Client: The target is an anti-sigma factor antagonist: MTTIEVDENEYGAWTVLRVRGEMDLVTSPRIRKSVHAAVAGGRHDLVIDLSGVRFCDSSGVGVLIATRRLLRSCGGRLRLILPDEQDGHVARVLAALGVQRLFEVYEDVPDALPEPAGPAGTTGPSAPGGSAGASGADFPGQRVSDRIAP

The starting minibinder is: SPEEEFKNSYLNPFNYAAKLLLKDYEEEDLDGIAYFISRIFYAFKNFSGNEKLYKEFKKEGLEIVKKNASHLPKKDYDYLISKVKELIAKI

Where do they meet?

Consultant: Every structure and effect described here comes from computational prediction rather than measurement. On binder helix 1, Tyr16, Leu20 and Leu21 cover a hydrophobic patch including target Leu25, Val63, Ile65 and Ala66, bordered by arginines. Binder helix 2 reaches target Val93, Ala96, Leu97 and Leu102.

Client: How does a candidate with tyrosine in place of Pro13 and aspartate in place of Leu20 bind, compared with the start?

Consultant: It is predicted to bind far more weakly. Originally, Pro13 rests on target Asp57, and Leu20 on target Arg32, Val63 and Ala66. The candidate has no reliable placement, so crowding by tyrosine and burial of aspartate's charge are only possibilities. The start remains the current lead.

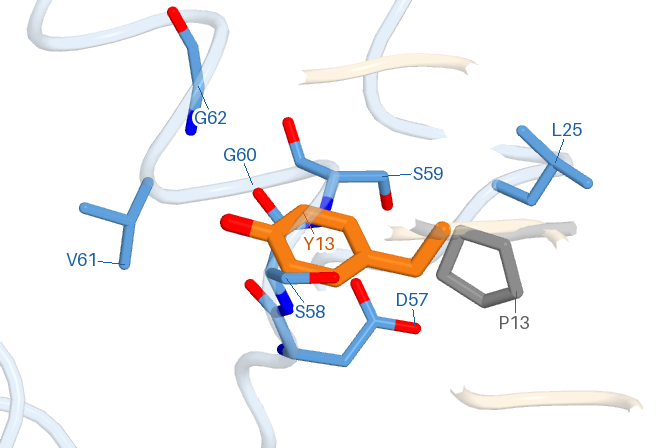
Tyrosine in place of Pro13, overlaid on the earlier pose near target Asp57 and Ser58, with the old side chain gray, the new orange and target residues blue. Only one of the repeated predictions is pictured each time, with dashes for its possible hydrogen bonds; the description keeps to bonds found in a majority of the models.

Client: Does lysine in place of Ala89 disrupt association?

Consultant: No, predicted association is essentially unaffected. Neither side chain at this helix 4 position keeps contact with the target. Alanine stays.

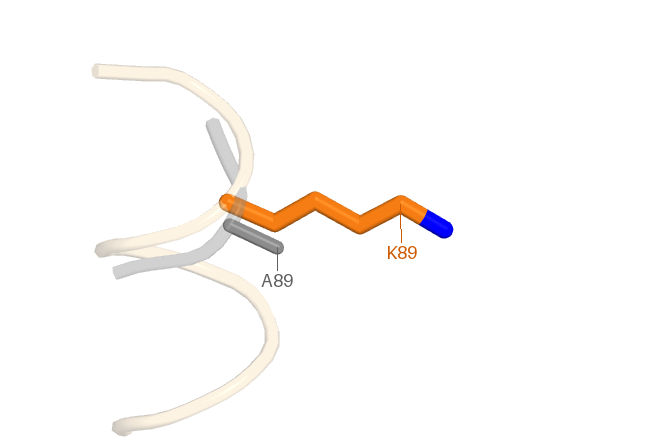
Lysine in place of Ala89, with no target residue close enough to draw.

Client: Do methionine in place of Phe36 and tryptophan in place of Arg39 cost us any binding?

Consultant: Yes, much predicted binding is lost, so both are dropped. On helix 2, methionine keeps target Ile65 but trades Val61 and Gly62 for Leu97 and Leu102. Tryptophan, like arginine, hydrogen-bonds to target Ala96's backbone, and adds target Val61 and Val93. However, the binder shifts, and its Ile40 and Ala43 leave target Leu97. The new contacts may come at their neighbours' expense.

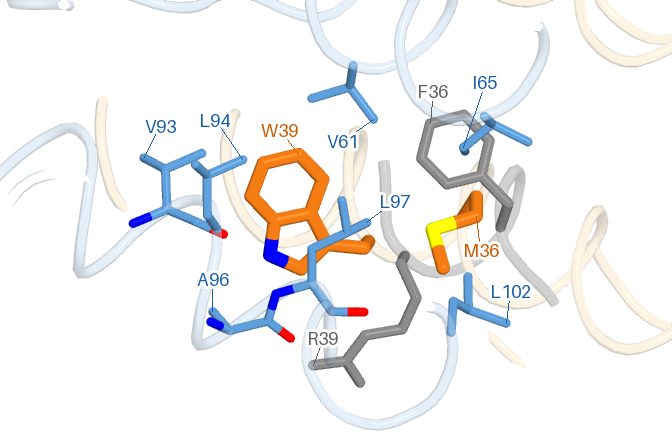
Methionine in place of Phe36 and tryptophan in place of Arg39, near target Ile65, Ala96 and Leu97.

Client: Tell me if histidine in place of Ile40 and tyrosine in place of Phe47 compromise binding.

Consultant: Yes, modelled binding is compromised, and neither is kept. On helix 2, histidine retains isoleucine's contacts and adds a hydrogen bond to target Ser58. Tyrosine only grazes target Arg92, Val93 and Ala96, where phenylalanine sits snugly. Lost packing may outweigh the new bond.

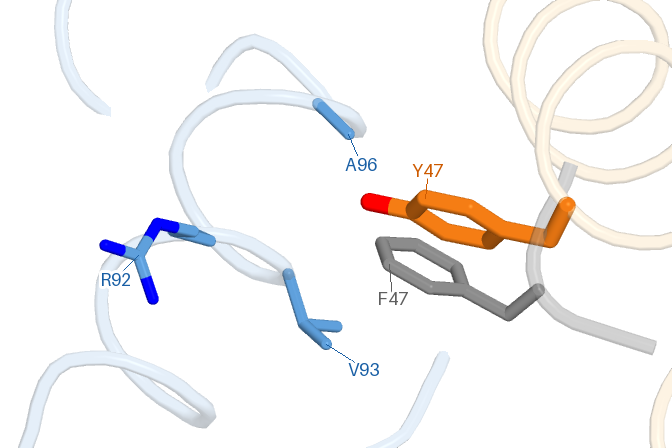
Tyrosine in place of Phe47, beside target Arg92, Val93 and Ala96.

Client: With lysine in place of Asn12 and leucine in place of Phe14, should we expect improvement?

Consultant: No, expect a steep decline, so the current lead stands. On helix 1, Asn12 brushes target Leu25, and Phe14's backbone hydrogen-bonds to target Ser58. The candidate cannot be placed with confidence, leaving the cause unclear.

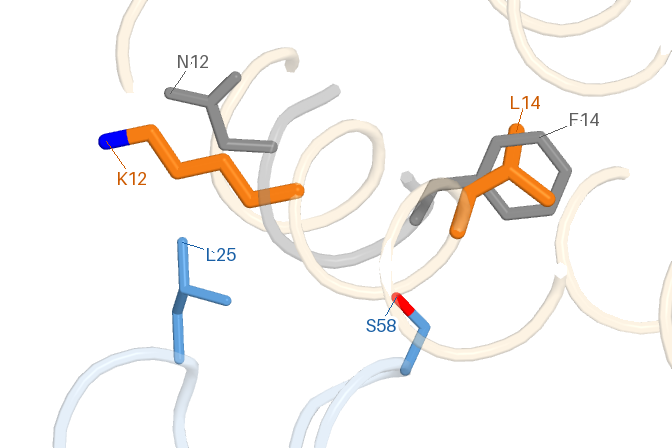
Lysine in place of Asn12 and leucine in place of Phe14, overlaid on the earlier pose near target Leu25 and Ser58.

Client: Describe binding with lysine in place of Leu20 and tryptophan in place of Phe47.

Consultant: It is predicted to be far weaker than the current lead's, and the pair is set aside. Both original residues cover largely nonpolar surface, and no dependable arrangement emerges for their replacements. Lysine's charge may suit target Val63 and Ala66 poorly, but this pair alone cannot establish that.

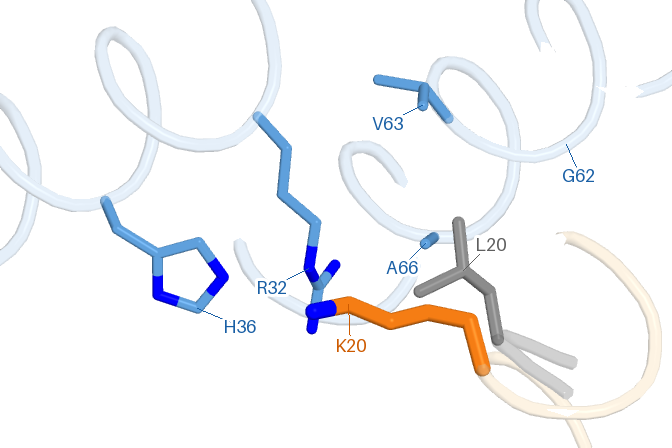
Lysine in place of Leu20, overlaid on the earlier pose near target Arg32, Val63 and Ala66.

Client: Do glutamate in place of Gly32 and tryptophan in place of Tyr35 disrupt association?

Consultant: No, predicted association is promoted, and this becomes the current lead. On helix 2, glutamate forms a salt bridge with target Arg68, where glycine has no lasting contact. Tryptophan keeps tyrosine's contact with target Leu102 and adds Gly98. The binder shifts, and its Asp24 gains a backbone hydrogen bond to target Arg69. Charge pairing and the broader ring could both contribute.

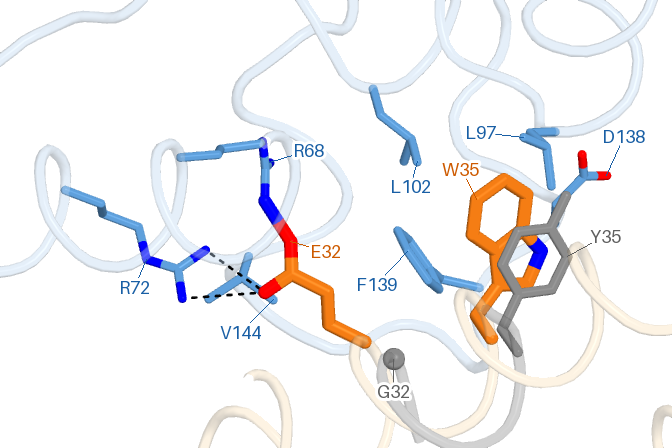
Glutamate in place of Gly32 and tryptophan in place of Tyr35, near target Arg68, Arg72 and Leu102.

Client: Does tryptophan in place of Phe47 cost anything by itself?

Consultant: No, computed binding holds, though phenylalanine stays. Phe47 now lies against target His89, Arg92, Val93 and Ala96, while tryptophan keeps only His89. The contacts don't explain this tolerance, but it points to lysine at binder position 20 as the earlier problem.

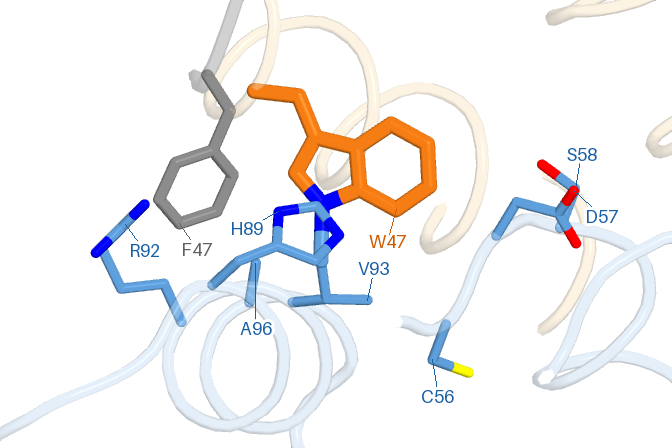
Tryptophan in place of Phe47, near target His89, Arg92 and Val93.

Client: Tell me if alanine in place of Phe36 and leucine in place of Asn46 compromise binding.

Consultant: They don't; they strengthen predicted binding, and both carry forward. Phe36 presses against target Ile65 and Leu102, whereas alanine scarcely reaches Ile65. Further along helix 2, leucine skims target Ala96, where asparagine has no stable contact. The binder repositions, perhaps settling better with less bulk, but neither edit can take sole credit.

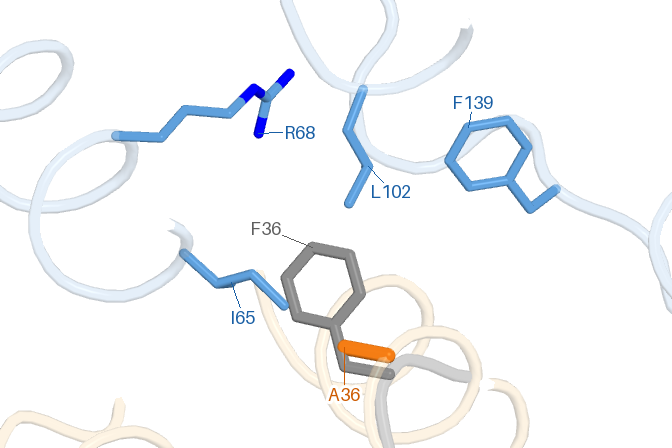
Alanine in place of Phe36, near target Ile65 and Leu102.

Client: Should we expect improvement from asparagine in place of Tyr16 and lysine in place of Ile33?

Consultant: No, expect a large decline; neither is adopted. Tyr16 spans target Leu25, Pro29, Ser59 and Val63, while Ile33 on helix 2 just reaches target Arg69. With no trustworthy pose for the candidate, I can only suspect lost aromatic packing or repulsion between lysine and arginine.

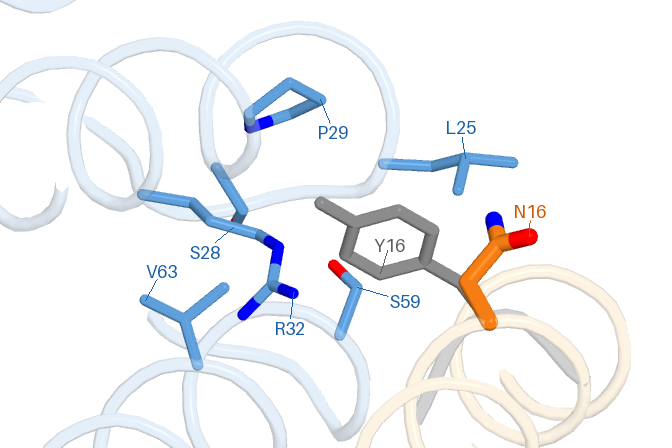
Asparagine in place of Tyr16, overlaid on the earlier pose near target Leu25, Pro29 and Val63.

Client: How does the candidate with glutamine in place of Lys90 bind?

Consultant: It is predicted to bind much like the current lead, which stays. The pose moves, but neither residue on helix 4 steadily engages the target.

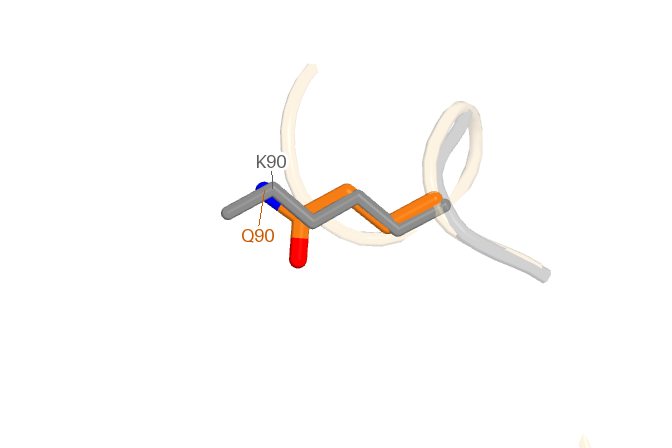
Glutamine in place of Lys90, with the old binder overlaid on the new pose and no target residue near enough to draw.

Client: Does leucine in place of Phe14, alone, disrupt association?

Consultant: No, modelled association improves, so leucine joins the current lead. The backbone hydrogen bond to target Ser58 gives way to a glancing contact. As the binder shifts, its Pro13 meets target Ser58 and its Asp29 meets target Arg69, although other contacts go, including a salt bridge from binder Glu32 to target Arg72. Repositioning may explain the gain. The earlier paired decline could reflect lysine at binder position 12, or the different surrounding sequence.

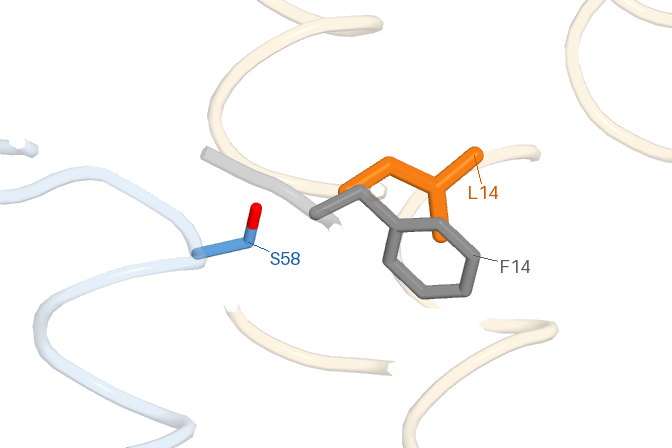
Leucine in place of Phe14, beside target Ser58.

Client: Do arginine in place of Glu27 and arginine in place of Lys83 cost us anything?

Consultant: No, predicted binding holds, but neither is retained. These positions, on helices 2 and 4, lack persistent target contacts before and after. Binder Asp29 loses its packing against target Arg69 without evident penalty.

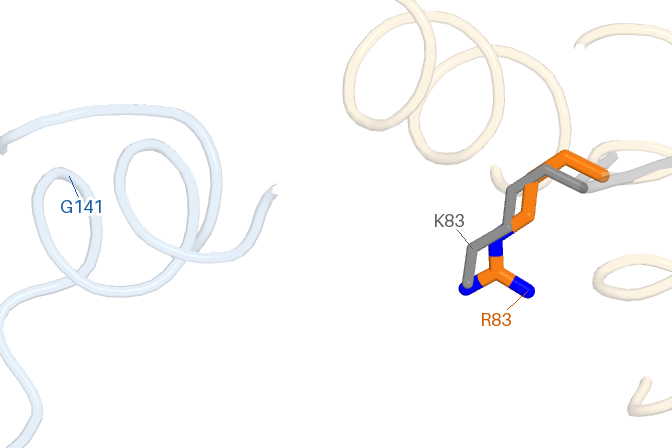
Arginine in place of Lys83, near target Gly141.

Client: Tell me if phenylalanine in place of Trp35 compromises binding.

Consultant: No, computed binding is intact. The smaller ring loses target Pro140 but keeps Gly98, Arg101, Leu102 and Phe139, while binder Arg39 gains contacts with target Ala95 and Gly98. Either ring seems sufficient, and tryptophan stays.

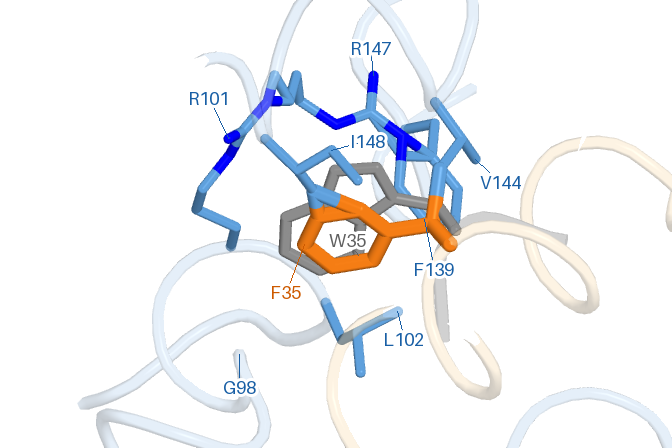
Phenylalanine in place of Trp35, near target Gly98, Arg101, Leu102 and Phe139.

Client: If we introduce serine in place of Pro13 and asparagine in place of Leu20, should the binder improve?

Consultant: No, expect a sharp decline, so neither goes forward. Proline's packing on target Asp57, Ser58 and Ser59 becomes a hydrogen bond to Asp57. Asparagine hydrogen-bonds to target Arg32 but gives up leucine's contacts with Val63 and Ala66. These polar bonds appear to be poor substitutes for close packing.

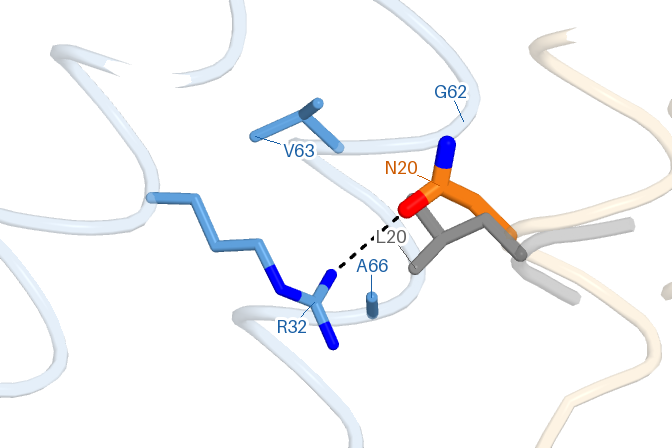
Asparagine in place of Leu20, near target Arg32, Val63 and Ala66.

Client: Describe binding with aspartate in place of Tyr25 and leucine in place of Asp31.

Consultant: It is predicted to be far weaker, leaving the current lead unchanged. Tyr25, in a binder loop, lightly touches target Arg69, and aspartate loses that. Leucine on helix 2 gains only a faint contact with target Phe139. The damage may be indirect: the binder shifts, its Pro13 leaves target Ser58 and Ser59, and its Asp29 stops packing against target Arg69.

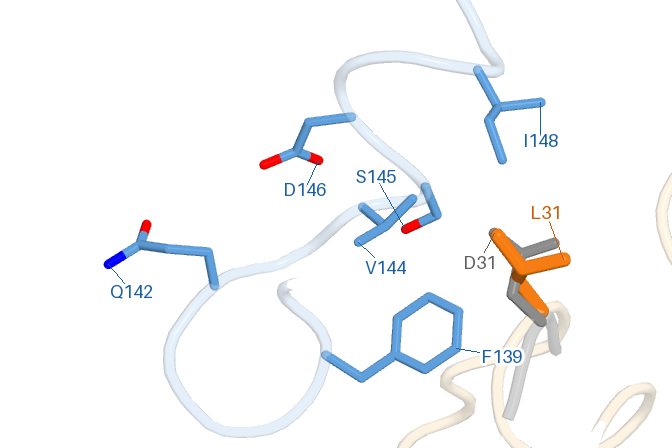
Leucine in place of Asp31, near target Phe139, Gln142 and Val144.

Client: Which candidate is best overall?

Consultant: The one with leucine in place of Phe14, glutamate in place of Gly32, tryptophan in place of Tyr35, alanine in place of Phe36 and leucine in place of Asn46. It is predicted to bind far better than the start, with a confidently modelled interface.

Its sequence is: SPEEEFKNSYLNPLNYAAKLLLKDYEEEDLDEIAWAISRIFYAFKLFSGNEKLYKEFKKEGLEIVKKNASHLPKKDYDYLISKVKELIAKI

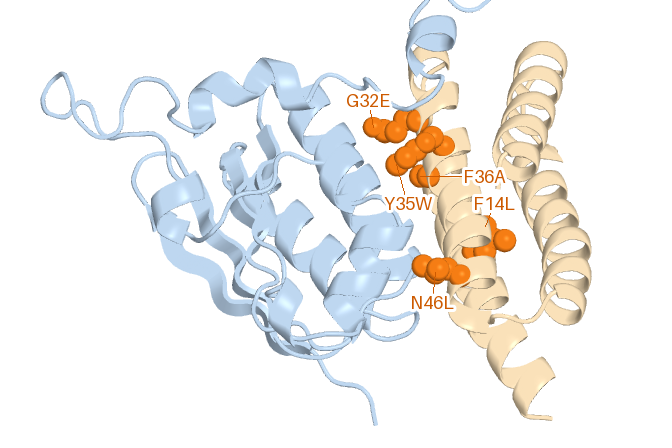
The whole final complex, with the target pale blue, the binder pale orange and side chains that differ from the start as orange spheres.

Client: What does this target want from a binder?

Consultant: On binder helix 1, the predictions favor close packing: Pro13 against target Asp57 to Ser59, aromatic Tyr16 over target Leu25 and Val63, and nonpolar Leu20 and Leu21 on target Val63, Ile65 and Ala66. Leucine is preferred to phenylalanine at binder position 14.

On helix 2, they favor acidic Asp29 and Glu32 facing target Arg68, Arg69 and Arg72, aromatic rings at binder positions 35 and 47, and Arg39 bonding to target Ala96's backbone. Small Ala36 and nonpolar Leu46 in the binder are supported only as a pair.

Avoid charged or polar residues at binder position 20, and be wary of replacing Pro13 or Tyr16, or adding bulk at position 39, although these warnings all come from paired edits. Expect little from the helix 4 positions tried, which make no lasting target contact.